# Redesigning a minibinder against a Bacteroidales peptidyl-prolyl cis-trans isomerase

The target is a peptidyl-prolyl cis-trans isomerase from Bacteroidales, or possibly one domain of it.

Target sequence: MATKENKYVNVAYKLYTTEDGEKEMVEEATAEHPFQFITGLNTTIDAFEEEILKLNKGDKFDFVITKDKAYGEYDEEHVFDLEKKIFEVDGHFDDKNIVEGAIVPLMDNEGHRMNGAVLAVEENTVTVDLNHPLAGADLNFVGEVTEMRDATNEEIQGMINMMSGEGCSCGCDSCGSDCEEGCGGHCH

Starting binder: QKFYFYNNEFYEIYLKIRENAKNEEEIEKLAKKYEEEFEKEYGYNFRLIKPLFYRMRKMLKRLLKKRQ

Computed backbone of the complex, before any changes:
């Protein structure tokens, strides 16, 4: 472990970001249902892990990860006008479900799965935003480290095995249907 | 750029919540329930699961307000 520490960590936190000039809570992990991870396994944002590794059990934190170290800038090139044809059910545009503000599941030519937000429905097209949900956002993590210790070899191996079963970034159906971002590996 | 509609478990969850939740409290409760079930079965991915459910809750609340 000379170059990577494998610490078993539980954190309880609230995650905030700014939208339209207002602070908004994105998610929460409670002490009853903490976020559990092992450092050094590339399962979290690098900047988040770096901040947590400075701390010990019982330490409170309040730090900001800027967008360039989180999910990047919002990018207008990830907004697409898609043909209504791809949203047809039995030959008809699914106008019940495909409305402004809806979420739609898509896959690109490379098999990458993603979920987009419908921005507009036009005569022949649907405008869909495929940016990461947190693109353009600075992330403020406020919370407490509720556990911090060396991970056991058994725990490390267990986490690695779980990641292998989930690690599909494209087209791996045997691990489940949620491969939106994680299609970088093969499922078993 | 070419894209295809791909029905998946996440979209099915979105539709279930949209059809069954009557207010913002129910949206939050159901989304948290399904998020936890999803994480238990497929493991936790900090970068994948929680941001998806965040967007889903936000969009569902917007749709709920527009319908009222």
């Amino acid at each position: 472990m000379a170059t990577k520490e494998n610490k078993y960590v539980n954190v309880a936190y609230k995650l905030y970001t700014t939208e339209d000039g207002e602070k908004e809570m994105v998610e929460e992990a409670t002490a009853e249902h903490p976020f559990q991870f092992i450092t050094g396994l590339n399962t979290t944002i690098d900047a988040f892990e770096e901040e947590i590794l400075k701390l010990n059990k019982g330490d409170k934190f309040d730090f900001v990860i800027t967008k360039d170290k989180a999910y990047g800038e919002y990018d207008e090139e990830h907004v697409f006008d898609l043909e209504k044809k791809i949203f047809e059910v039995d030959g008809h545009f699914d106008d019940k479900n495909i409305v402004e503000g809806a979420i739609v599941p898509l896959m690109d030519n490379e098999g990458h799965r993603m979920n987009g937000a419908v921005l507009a429905v036009e005569e022949n097209t649907v405008t869909v935003d495929l940016n990461h949900p947190l693109a353009g956002a600075d992330l403020n993590f406020v919370g407490e480290v509720t556990e911090m210790r060396d991970a056991t070899n058994e725990e490390i191996q267990g986490m690695i095995n779980m990641m292998s079963g989930e690690g599909c970034s494209c087209g791996c159906d045997s691990c489940g249907s949620d491969c939106e971002e994680g299609c970088g590996g093969h499922c078993h | 750029q070419k894209f295809y509609f791909y029905n998946n478990e996440f979209y099915e969850i979105y539709l279930k919540i949209r059809e069954n939740a009557k207010n913002e409290e129910e949206i939050e409760k159901l989304a948290k329930k399904y998020e936890e079930e999803f994480e238990k079965e497929y493991g936790y991915n900090f970068r994948l699961i929680k941001p998806l459910f965040y967007r889903m809750r936000k969009m569902l609340k917007r749709l709920l307000k527009k319908r009222q």

All structures and outcomes here come from a structural model, so they are plausible predictions rather than measurements.

## Step 1: Y54->Q and K66->R

Both replacements fall in the binder's third helix. Y54 hydrogen-bonds to target E24 and rests against V26 and L134, while binder K66 forms a salt bridge with target E100. Checked in silico, the pair looks like a large downgrade. The model cannot place the variant reliably. Losing the ring's hydrophobic cover is a likelier cause than exchanging positive side chains, but neither is tested alone.

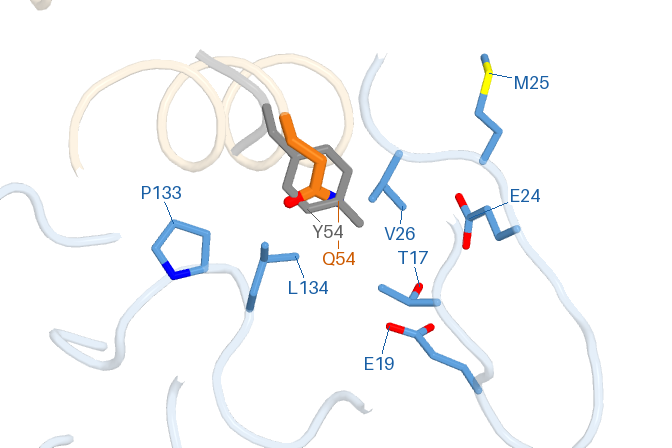
Y54->Q near target E24, V26 and L134, with the old side chain gray, the new one orange and target residues blue. Throughout, dashed lines are the polar contacts of just the one model drawn; a bond that most other predictions lack is treated as absent in the text.

## Step 2: N45->Y and K58->G

Binder loop residue N45 grazes target E166, and K58, in the third helix, pairs with target E19 and E24. In this model, the replacements appear to leave the binder much worse at binding. No dependable complex emerges. Glycine removes the charge and tends to destabilize helices, though the bulky tyrosine may also contribute.

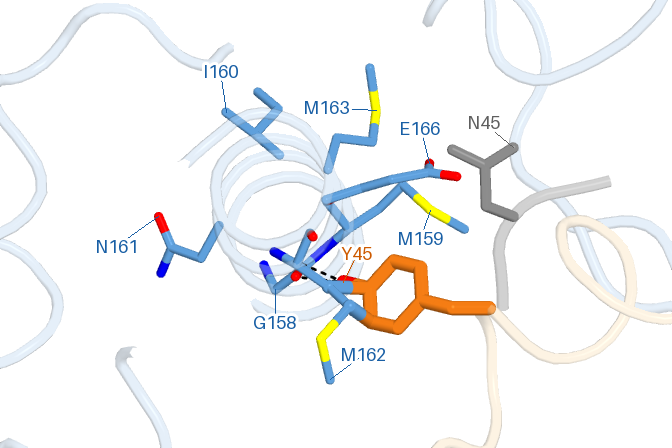
N45->Y near target M159, M162 and E166.

## Step 3: Q1->S

The binder's first residue lies against target F80. The serine variant is predicted to engage the target about as strongly as the working design, still the starting sequence, and is not kept. Serine finds no lasting partner, suggesting that the F80 contact contributes little.

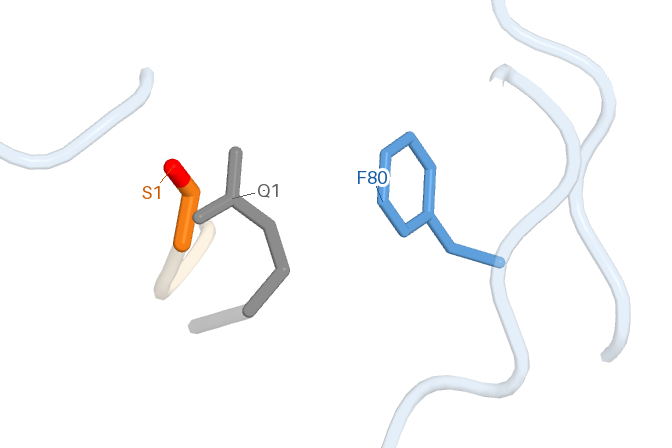
Q1->S beside target F80.

## Step 4: R57->K

R57, in the binder's third helix, hydrogen-bonds to the backbone of target V26. On computation, the replacement looks like a wash, and arginine stays. Lysine keeps the charge but makes no persistent contact, so that bond seems dispensable.

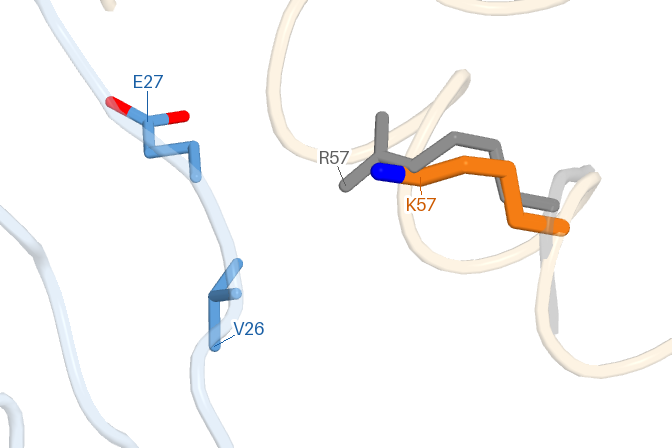
R57->K near target V26 and E27.

## Step 5: F3->L and P51->A

F3, on the binder's strand, touches target F80, L82, D108, M114 and L130. Binder P51, in the third helix, meets target H132, P133 and L134. The replacements appear to improve modelled binding, and both enter the working design.

The binder shifts, with L3 against target L82, D108 and M114, and A51 against target P133. Binder F5 now reaches target V104, and binder L15 reaches target N97. Alanine may favor a more regular helix while leucine preserves hydrophobic contact, but the credit belongs to the pair.

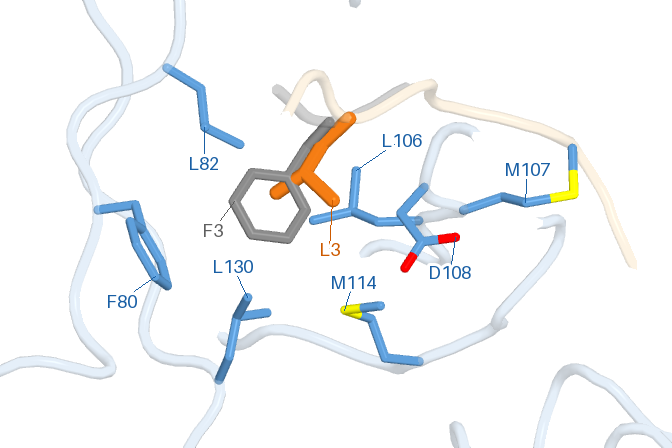
F3->L among target F80, L82, D108 and M114.

## Step 6: Y6->Q and R55->L

Binder loop residue Y6 makes a backbone hydrogen bond with target P105 and also touches L106, M107 and R113. Binder R55, in the third helix, lies against target I103, A117 and P133 and bonds to the N131 backbone. This variant is predicted to engage the target more strongly than the working design, and takes its place.

Q6 retains the backbone bond and the M107 contact, and L55 still meets I103 and P133. Binder Y42 gains contacts with target S169 and C170. Leucine may suit its largely nonpolar surroundings better than a charge does, although this step cannot separate the replacements.

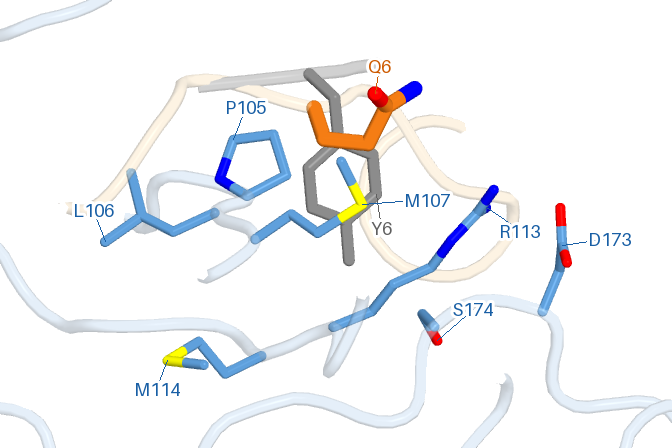
Y6->Q near target P105, M107 and R113.

## Step 7: Y4->L

On the binder's strand, Y4 pairs backbone to backbone with target M107, touches D108 and hydrogen-bonds to N109. Tested in silico, leucine looks like a severe downgrade. The model finds no convincing placement. Leucine could make the same backbone bond, so the tyrosine side chain probably helps hold the strand in position.

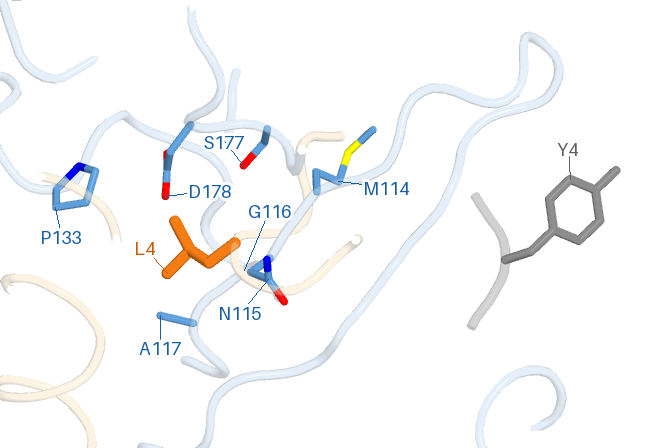
Y4->L, laid onto the earlier design's pose, with target M114, N115 and P133.

## Step 8: Q1->M and N8->M

These binder loop residues make only glancing contacts, Q1 with target D108 and N8 with target P105, N115 and D173. In this model, the methionines appear to leave binding far weaker. M1 settles against target D108 and L130, and M8 against target P105, while binder Y42 loses its partners. Such peripheral sites may prefer polar side chains, though either replacement could be responsible.

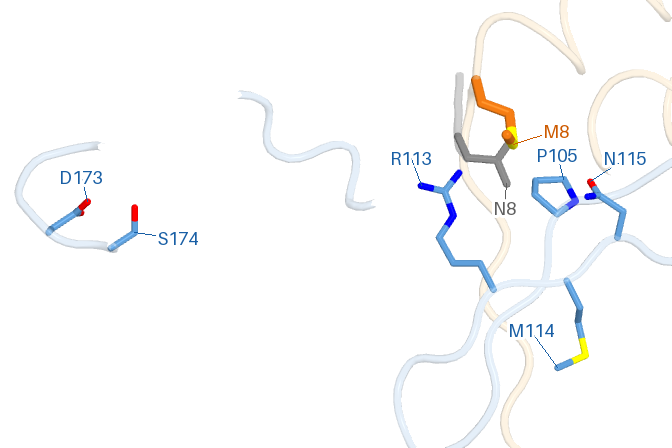
N8->M near target P105, N115 and D173.

## Step 9: Q6->R and Y44->E

Binder Q6 contacts target P105 and M107, while Y44, in a later binder loop, now rests on target Y8, I38 and M159. The variant is expected to engage the target far less strongly than the working design. Its position on the target becomes uncertain. A negative charge against nonpolar residues is a plausible cause, but the arginine may share the blame.

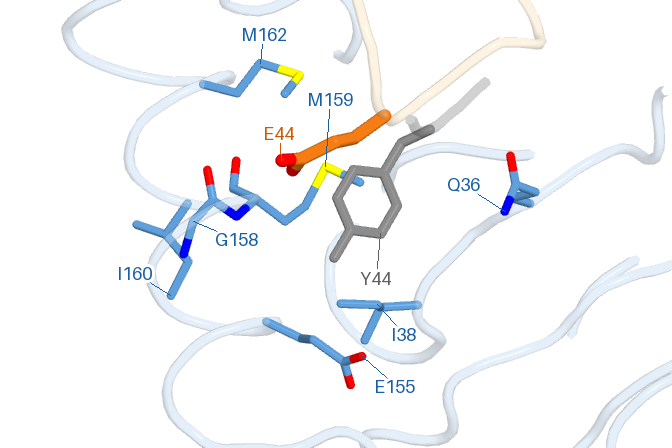
Y44->E, laid onto the earlier design's pose, near target I38, M159 and M162.

## Step 10: Q1->L

Binder Q1, which only brushes target D108, now changes alone. Checked computationally, leucine looks like a large downgrade. It makes no stable contact, the binder shifts, and its Y42 leaves target S169 and C170. Since serine is tolerated in the starting design, hydrophobicity at this terminus may be the problem.

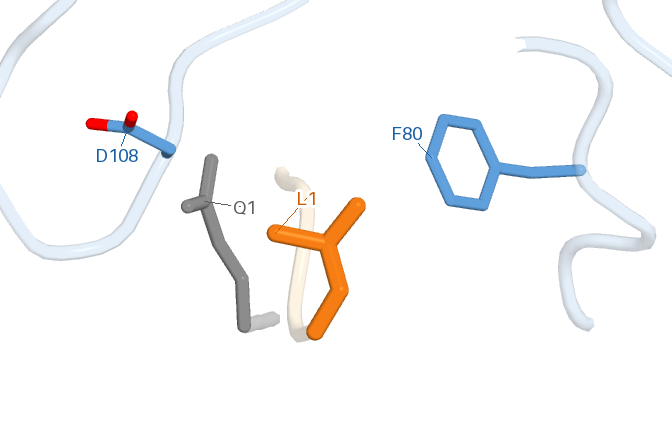
Q1->L near target F80 and D108.

## Step 11: F5->I

F5, on the binder's strand, sits against target F87 and P105. Isoleucine appears to leave modelled binding no better or worse, so phenylalanine stays. I5 keeps the F87 contact, which may be enough, and binder R62 gains a salt bridge with target E100. Binder Y42 loses its contacts here too, so their loss alone is a weak explanation for steps 8 and 10.

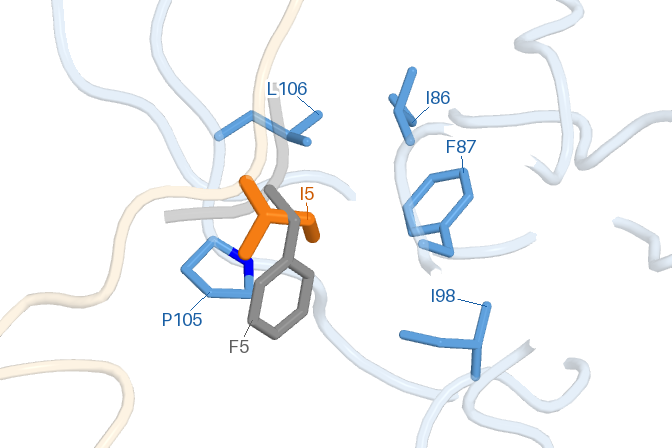
F5->I near target F87 and P105.

## Step 12: R18->M

R18, in the binder's first helix, hydrogen-bonds to the backbone and side chain of target N97. The methionine variant is predicted to engage the target less strongly than the working design. M18 has no steady partner and the binder moves, probably because methionine cannot donate the bonds that tether this helix.

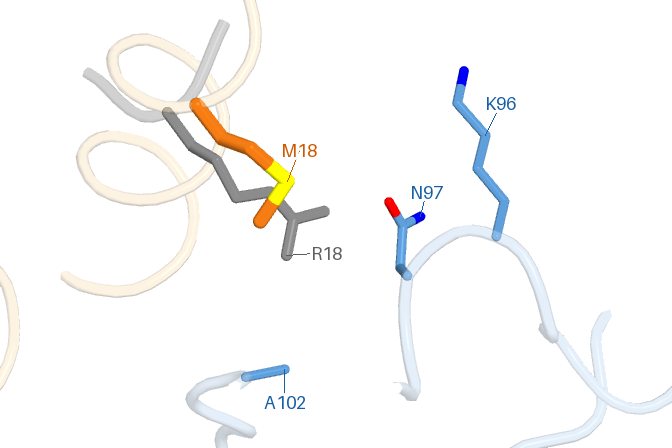
R18->M near target K96 and N97.

## Step 13: F46->Y

F46, early in the binder's third helix, leans on target M159 and M162. In silico, tyrosine looks like an upgrade, and it joins the working design. The ring now meets target F35, and Y46 hydrogen-bonds to target Y13. Binder Y54 also regains its bond to target E24. The added hydroxyl likely supplies a polar anchor while preserving aromatic packing.

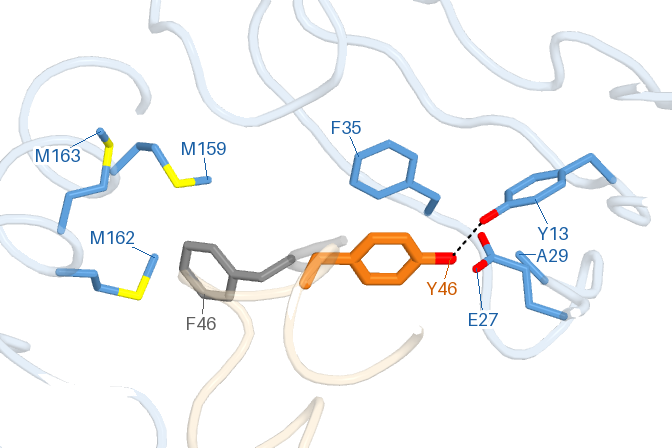
F46->Y among target Y13, F35, M159 and M162.

## Step 14: G43->P

G43, in the loop before the binder's third helix, has no regular target contact. In this model, proline appears to make the binder better at binding, and it is carried forward. P43 nestles against target M159 and M162, which binder F46 previously covered. Its ring may both supply hydrophobic surface and stiffen the loop, outweighing hydrogen bonds lost by binder Y4 and Y54.

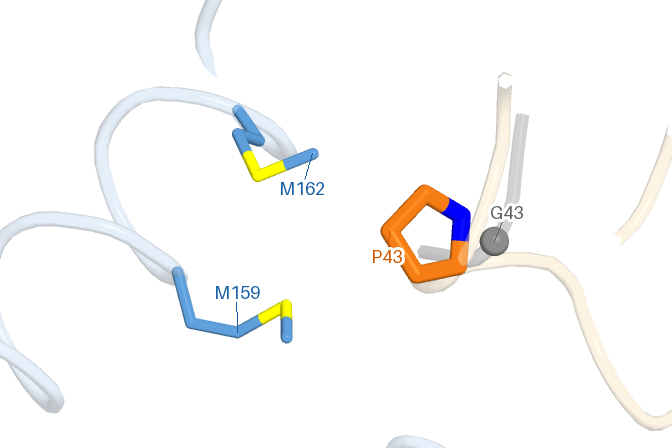
G43->P beside target M159 and M162.

## Step 15: Q6->Y

This replacement restores the original residue where binder Q6 bonds to the backbone of target P105 and touches M107. The variant is computed to engage the target less strongly than the working design. Y6 keeps those contacts and adds target R113, but binder N8 loses its bond to target N115, and binder Y4 trades packing against target D108 for a bond to N109. The larger ring may disturb its neighbors, which suggests that glutamine contributes to the gain in step 6.

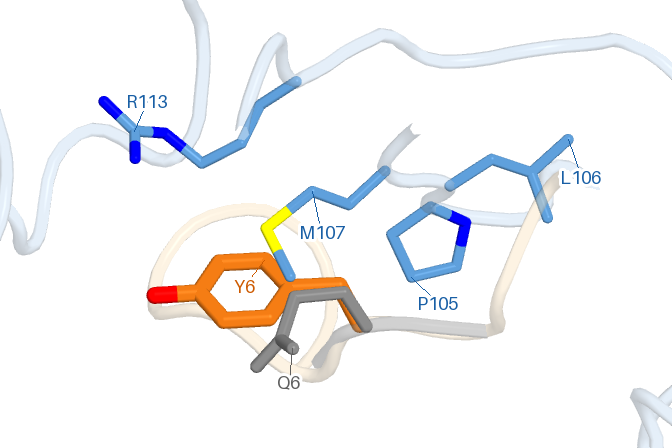
Q6->Y near target P105, M107 and R113.

## Step 16: Y11->M

Y11, in the binder's first helix, rests on target P105. Checked in silico, methionine looks like a major downgrade. M11 touches target I103, V104 and P105, yet binder L3 loses its hold on target L82, D108 and M114. The rigid ring may brace the binder's strand in a way that flexible methionine cannot.

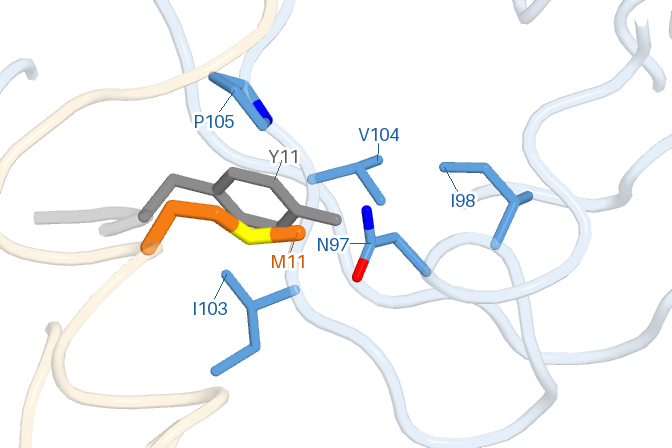
Y11->M near target I103, V104 and P105.

## The resulting design

The best design is the one from step 14, carrying F3->L, Y6->Q, G43->P, F46->Y, P51->A and R55->L. It is predicted to bind far better than the start, and the model is confident in its interface.

Final binder: QKLYFQNNEFYEIYLKIRENAKNEEEIEKLAKKYEEEFEKEYPYNYRLIKALFYLMRKMLKRLLKKRQ

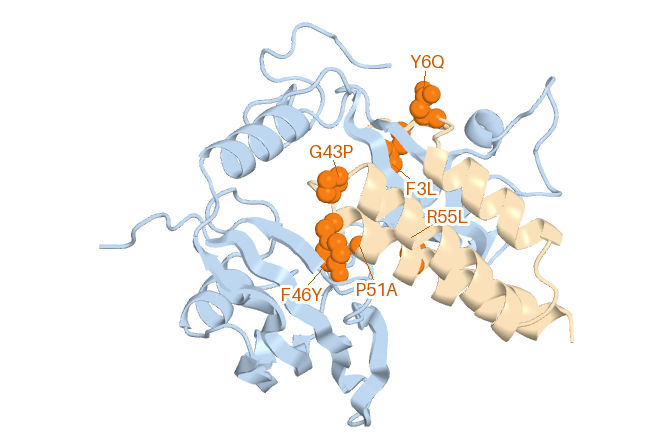
The whole final complex, with the target pale blue, the binder pale orange and side chains that differ from the start as orange spheres.

## What this target wants from a binder

The predictions favor backbone pairing from binder positions 4 and 6 to target M107 and P105. Around it, they favor hydrophobic residues at 3 and 5, tyrosines at 4 and 11, and glutamine over tyrosine at 6. Position 18 prefers a hydrogen-bond donor such as arginine, facing target N97.

Further along, proline at 43 covers target M159 and M162, and tyrosine at 46 reaches target Y13 and F35. Evidence from paired replacements, which is less certain, supports aromatic rings at 44 and 54, alanine at 51 and leucine at 55, the last three all meeting target P133.

The predictions argue against a hydrophobic residue at position 1 and, more tentatively, against methionine at 8, a negative charge at 44 or glycine at 58. Extra local contacts are not enough to recommend a replacement, especially when they loosen the strand's modelled grip on the target.